# Side-chain changes in a minibinder against a Brevibacillus DUF1934 protein

A tyrosine set among phenylalanine, methionine and leucine side chains marked the site studied here, on the strands of a DUF1934 domain-containing protein from Brevibacillus. The binder was an 86-residue helical protein. All structures and binding outcomes were computed, not measured.

Target sequence: MQDVLLDLHSKQRSGGQLEEVTQRYHSKAVAKPSGWFFSYHESIGDVGEVRTVLKISDAEVTILRQGSLEMKQRFQSGVSTESIYHSPFGRFRMKVHTRRMQVTKEGNRPTAVDISYQLWLNDAYVGEVDLAFQLDWR

Starting binder: MSEEAKKKVEEIIAEYKRLREEGKLTSEKAIEILKRLAEVYERYAENKERRETVGGFYKFALSSGGQSFGVLRALVEIIEKWLEEE

In silico complex, binder last:
Amino acid sequence: MQDVLLDLHSKQRSGGQLEEVTQRYHSKAVAKPSGWFFSYHESIGDVGEVRTVLKISDAEVTILRQGSLEMKQRFQSGVSTESIYHSPFGRFRMKVHTRRMQVTKEGNRPTAVDISYQLWLNDAYVGEVDLAFQLDWR
Amino acid sequence: MSEEAKKKVEEIIAEYKRLREEGKLTSEKAIEILKRLAEVYERYAENKERRETVGGFYKFALSSGGQSFGVLRALVEIIEKWLEEE
């Protein structure tokens, strides 16, 4: 396992309103035949402890969260995916339509991921999201 | 859900709409409103699926780190449909 700094920049648009968030995580990276896996932990206020795994391959990126909540978001350009979000209160449906996903690599190692997608929760439209991961290999 | 509990929900939604119309809705206030809706549904709603939906939207907004406006608007749309079914 290798330590990689993971910077997450997120822009969300909904009904003319914009929110931006920047977060930095100390991740552990592992290469497998199926792609690169980056894992990190966080404590989220009223939610609790969550472990996140970012799986990066050439055609697909997956965000898996486990612990005090459980969710899986799969991103693939031009594809709509559905999944179940599990929280301490229960579950609800998530739909994601990926407008664009791009993985930037230096040699064999990913250095950036850029994703643009739309989100629905229980069939209600939430908005558009631009996610940018920057991976700083130490 | 009792008429008193429905009134609490309607008052929270009215506050949201006022803040939004006045341009005073912040991410922090949106999260606070989501939390208040979740507390009302947890305490007063007999329908488990509805309690879970409202609580889940709140927890999702917390965990997503910045989708508070969209999550709140989507939840209000859902709740307003539920209230019309009454």

Each variant was made from the current lead, initially the starting binder, and its changes were discarded unless it took over that role.

## 1. S63W and A74F

Binder S63, in helix 3, hydrogen-bonded through its backbone to target R65, while A74, in helix 4, rested against target A124. With S63W and A74F, the predicted hold was far looser. No reliable pose emerged, so the contacts offered no explanation.

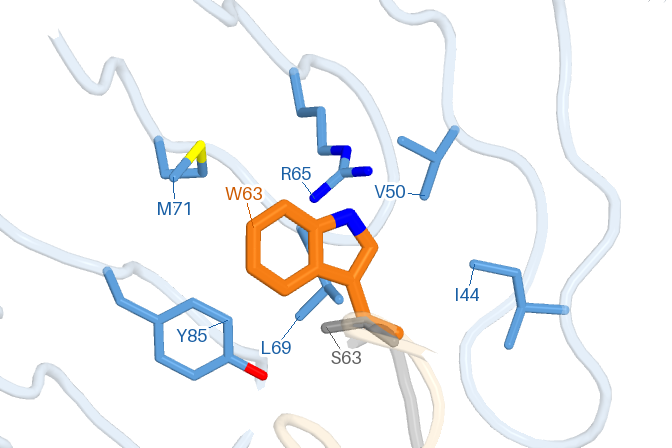
S63W near target I44, R65 and Y85, with the old side chain gray, the new one orange and target residues blue. Here and below, any dashes link polar atoms that lie close in one sampled model; the text counts only contacts that most of the models share.

## 2. S27E and F60N

Binder S27 hydrogen-bonded to target E19, and F60 nestled among target Y85, F92, M94, L119 and L121. Introducing S27E and F60N gave much weaker modelled binding. Of that hydrophobic cluster, N60 reached only L121, while E27 put a negative charge beside target E19. Lost packing and repulsion were both plausible causes.

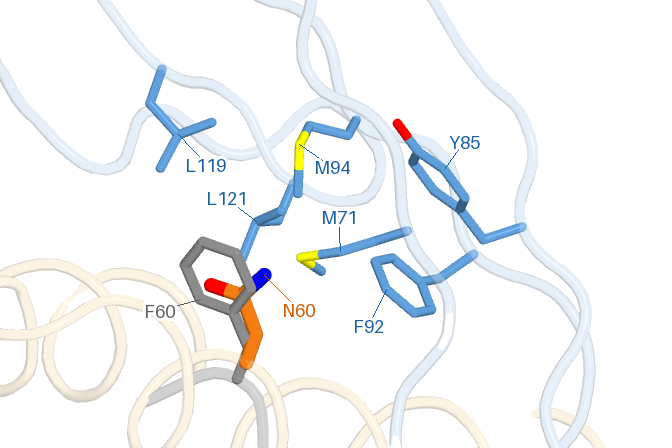
F60N among target Y85, F92, M94, L119 and L121.

## 3. E52I and A74F

Binder E52 lay against target F89 and G90, and A74 against target A124. Versus the current lead, E52I with A74F was predicted to bind far worse. I52 only grazed target F89. F74 still met target A124, but binder I78 no longer did, suggesting that the ring held helix 4 away.

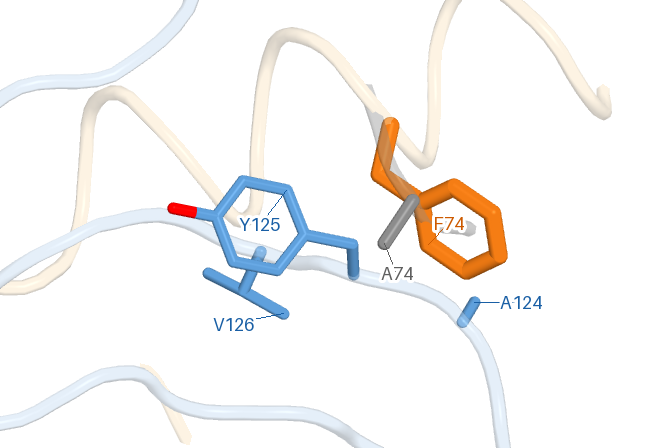
A74F beside target A124, Y125 and V126.

## 4. S68L and R73Y

Binder S68 and R73 hydrogen-bonded to target E19 and S14, respectively. The S68L and R73Y variant performed far worse in the prediction. L68 kept only a backbone bond to target E19, Y73 scarcely reached target S14, and binder S27 also lost its bond to E19. Thinning this polar network probably contributed.

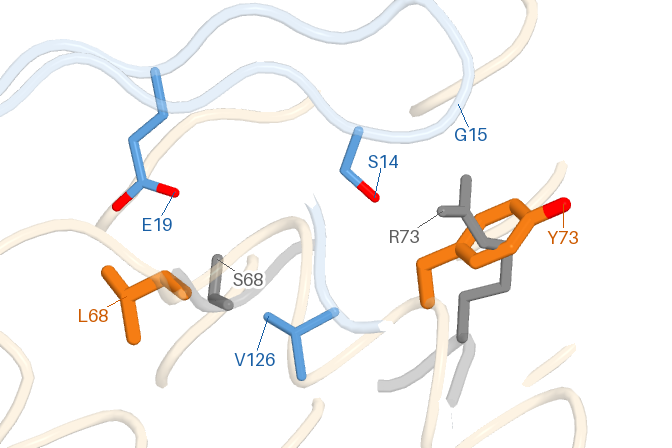
S68L and R73Y near target S14, G15 and E19.

## 5. K8E and G66P

Binder K8, in helix 1, had no stable target contact, and loop residue G66 brushed target Q12, E19 and V21. Together, K8E and G66P seemed not to matter for predicted binding. E8 stayed off the interface, while P66 settled against target S10, E19, E20 and V21 without evident benefit.

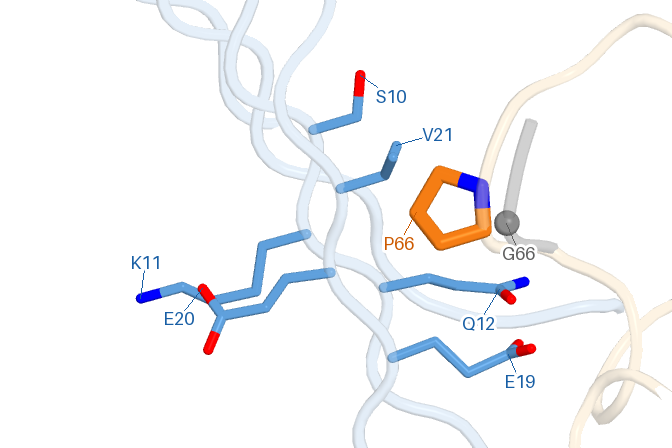
G66P near target S10, E19, E20 and V21.

## 6. G65I and Q67W

In the same binder loop, G65 skimmed target V21 and Q67 contacted target Q12 and V129. With G65I and Q67W, computed affinity fell. Both new residues made backbone bonds to target Q12, and W67 additionally reached target Y117 and L119. These gains did not explain the decline, although bulkier residues may have strained the loop.

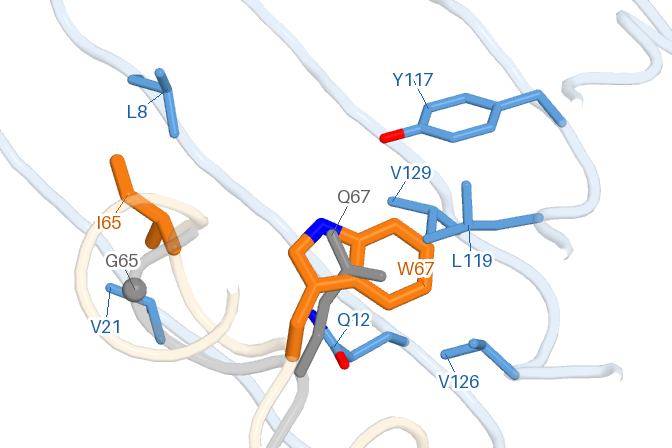
G65I and Q67W near target Q12, V21, Y117 and V129.

## 7. S63G and A74F

S63G removed the side chain of a binder residue whose backbone bonded to target R65, and A74F enlarged the methyl group facing target A124. The modelled hold was far looser. G63 kept its bond, but binder I78 again lost target A124. All three variants containing A74F had fared badly, implicating the ring without isolating it.

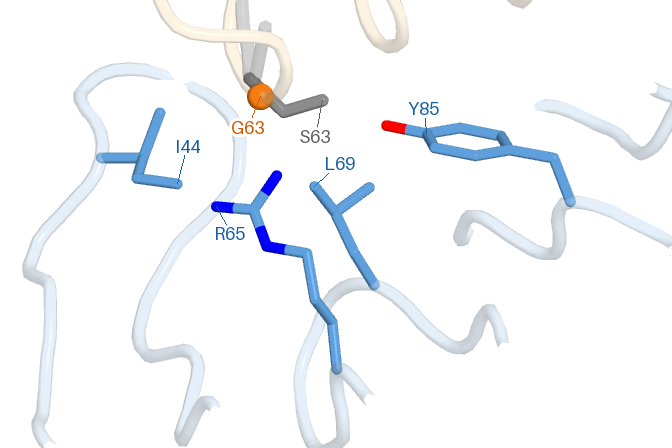
S63G near target I44, R65, L69 and Y85.

## 8. F57H and S68R

Binder F57 leaned on target F92 and L121, and S68 bonded to target E19. Introducing F57H and S68R greatly weakened predicted binding. H57 retained only target L121, R68 kept only its backbone bond, and binder F69 lost its backbone bond to target E19. A polar ring on a hydrophobic surface, or disturbance around E19, could have been responsible.

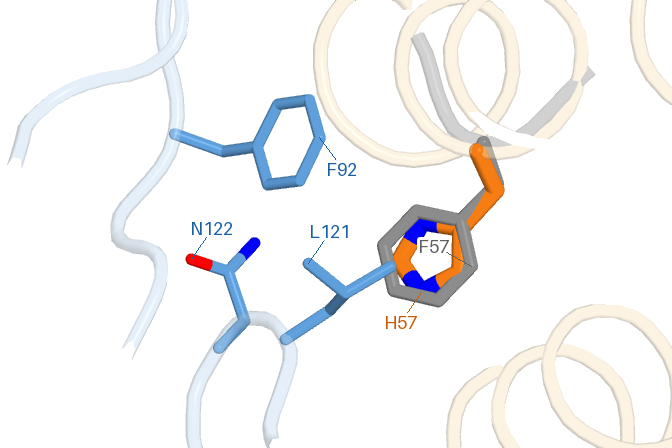
F57H beside target F92, L121 and N122.

## 9. F57A and F69I

F57A removed the binder ring touching target F92 and L121, and F69I replaced the one lying along target Q17 and E19. This variant was predicted to bind better and became the current lead. A57 made only glancing contact, I69 preserved its predecessor's contacts, and binder A74 gained target V126. Smaller side chains may have let the helices settle, though neither change was tested alone.

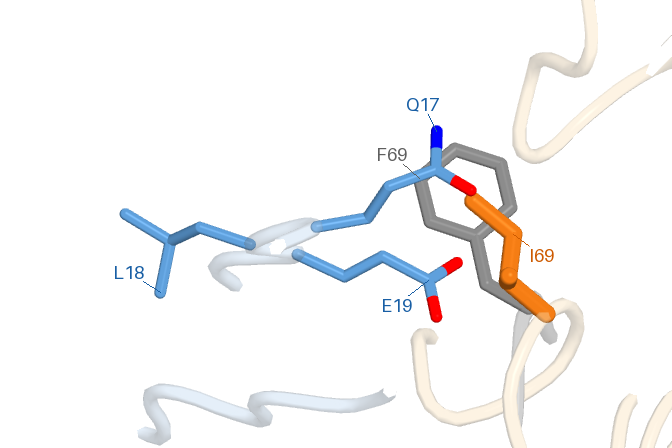
F69I beside target Q17, L18 and E19.

## 10. E52L and Y58D

Binder E52 touched target G90 and shared a backbone hydrogen bond with target R91, while Y58 bonded to target D46. The E52L and Y58D variant performed far worse in the model. The pose shifted: L52 met target F89, D58 had no lasting contact, and binder F60 lost its backbone bond to target Y85. Repulsion between the new aspartate and target D46 was a likely contributor.

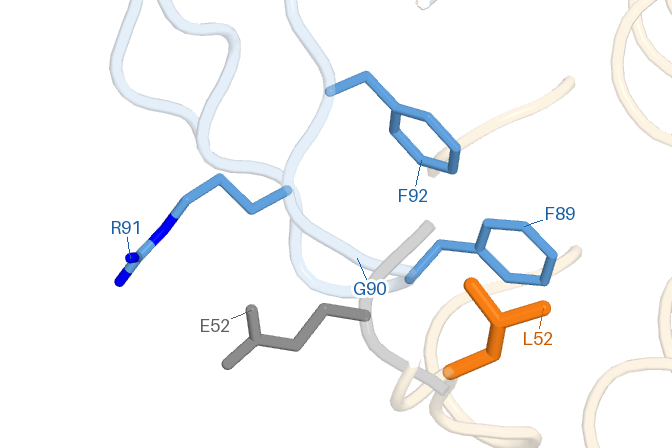
E52L near target F89, G90, R91 and F92.

## 11. G65V and I69T

Binder G65 lightly touched target V21, and I69 lay along target Q17 and E19. G65V with I69T appeared to hurt predicted binding. V65 reached target S10 and L131, while T69 gained a hydrogen bond to target E19 but lost Q17. The new contacts perhaps failed to offset that loss or the cost of a branched residue in the loop.

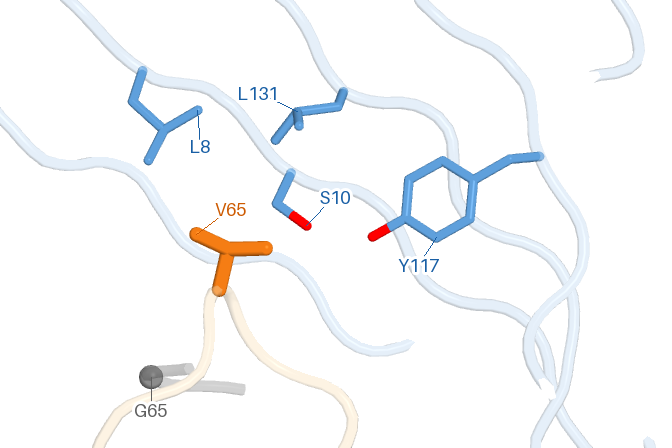
G65V near target S10 and L131, with the old binder laid onto the new pose.

## 12. V54A and G65P

Binder V54 had no persistent target contact, and G65 only grazed target V21. With V54A and G65P, computed affinity rose, and both changes were carried forward. A54 remained off the interface, P65 pressed against target V21, and binder Q67 and G70 gained hydrogen bonds to target Q12. Proline may have fixed a favorable loop shape that isoleucine and valine did not, although V54A could also have contributed.

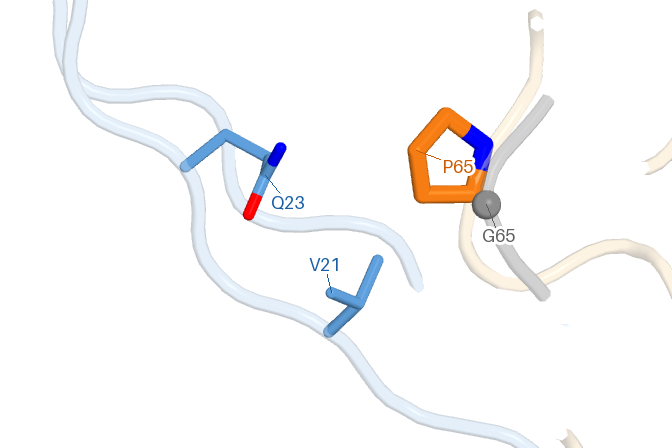
G65P beside target V21 and Q23.

## 13. Y58F and F60V

Binder Y58 hydrogen-bonded to target D46, and F60 contacted target Y85, F92, M94 and L119. Y58F with F60V made the predicted hold far looser. Lacking the hydroxyl, F58 touched target D46 without bonding. V60 lost target M94 and L119 and its backbone bond to Y85, so valine was probably too short for the cluster. Either change could have been costly.

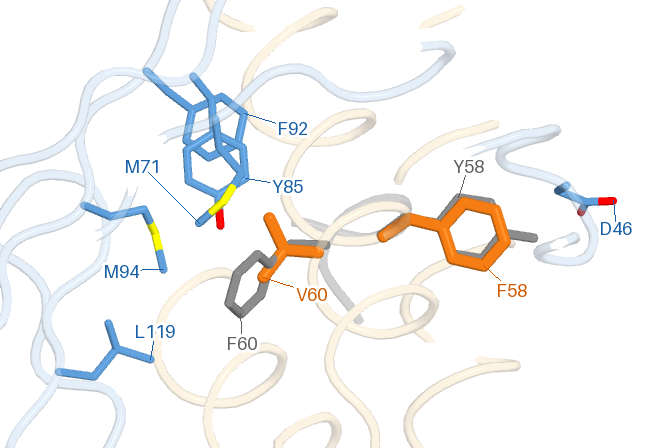
Y58F and F60V near target D46, Y85, F92, M94 and L119.

## 14. A74G and E77D

Binder A74 sat against target A124 and V126, while E77 brushed target A124 and Y125. Introducing A74G and E77D loosened modelled binding. G74 made only faint contact, and D77 none that lasted. Besides losing packing, helix 4 may have been destabilized, since both new residues favor helices less.

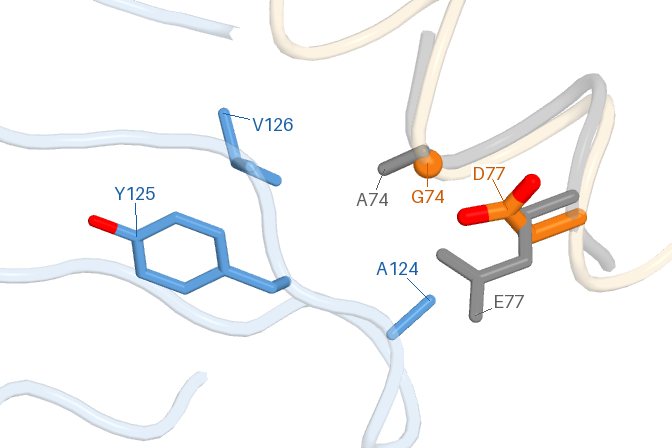
A74G and E77D near target A124, Y125 and V126.

## 15. S68R and E77R

Binder S68 now bonded to target E19 through its backbone alone, and E77 skimmed target A124 and Y125. S68R with E77R was predicted to bind about as well as the current lead. R68 kept the backbone bond, and R77 found no stable partner. This tolerance pointed toward F57H in variant 8, although the surrounding sequence had since changed.

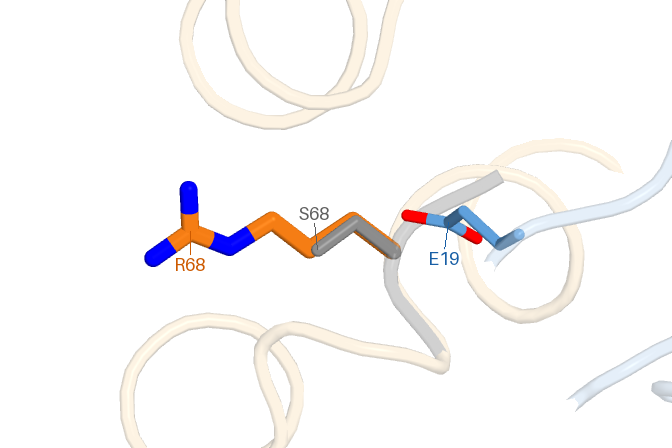
S68R beside target E19.

## 16. K59S and R73N

Binder K59 touched target D46, V47 and F89 and bonded to the D46 backbone, while R73 rested on target G15. The K59S and R73N variant performed better in the prediction and became the current lead. S59 kept the backbone bond to target Y85 and gained a hydrogen bond to target S87, and N73 bonded to target S14. Short polar side chains may have paired with these serines at less cost in flexibility, though their separate contributions were unknown.

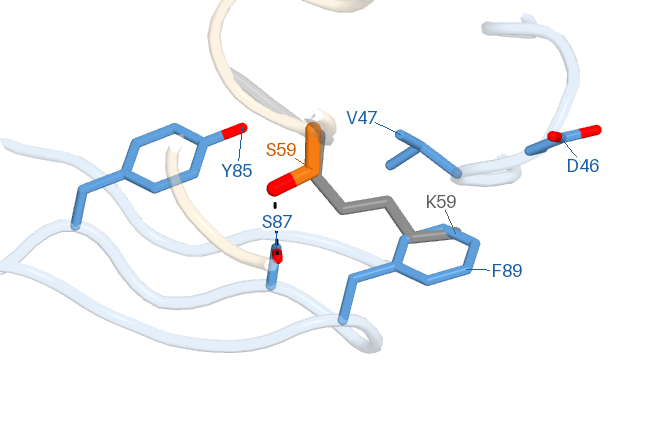
K59S among target D46, V47, Y85, S87 and F89.

## 17. T53D and F60L

Binder T53 hydrogen-bonded to target N122, and F60 still occupied the hydrophobic cluster. With T53D and F60L, computed affinity fell sharply. D53 preserved the bond, whereas L60 lost target M94 and L119 and the backbone bond to Y85. The resemblance to F60V suggested that an aliphatic side chain could not replace the ring.

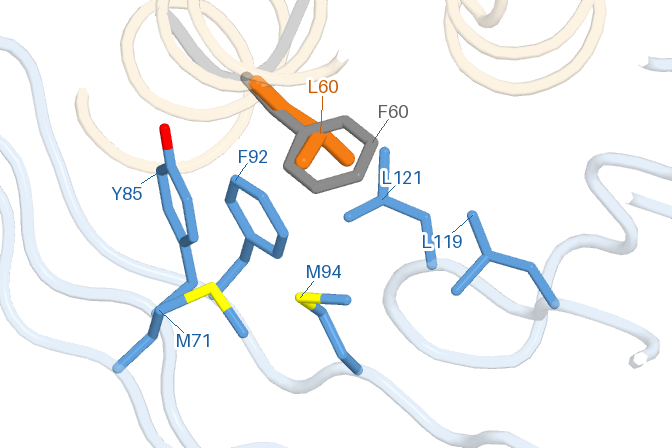
F60L among target Y85, F92, M94 and L119.

## The final design

Variant 16 was the best overall and was predicted to bind far better than the starting binder, with a confidently modelled interface. It carried V54A, F57A, K59S, G65P, F69I and R73N.

Final binder: MSEEAKKKVEEIIAEYKRLREEGKLTSEKAIEILKRLAEVYERYAENKERRETAGGAYSFALSSPGQSIGVLNALVEIIEKWLEEE

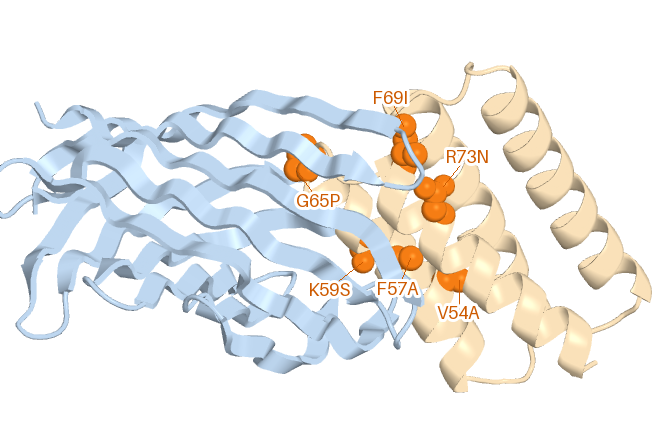
The final complex, with the target pale blue, the binder pale orange and side chains that differ from the start as orange spheres.

## What the target wanted from a binder

Because changes came in pairs, preferences at single positions remained inferences. The predictions favored phenylalanine at binder position 60, spanning target Y85, F92, M94 and L119. Around it, they favored polar side chains with matching partners: binder Y58 with target D46, S59 with target S87, N73 with target S14, and Q67 with target Q12. Elsewhere on the binder they favored modest nonpolar residues: alanine at 57, proline at 65 against target V21, isoleucine at 69 along target Q17 and E19, and alanine at 74 against target A124 and V126.

The predictions disfavored variants that replaced binder F60, placed acids at binder positions 27 or 58 near target E19 or D46, or exchanged binder A74 for phenylalanine or glycine. Variants with branched hydrophobic residues at binder positions 52 or 65 also fared poorly, even where new contacts formed.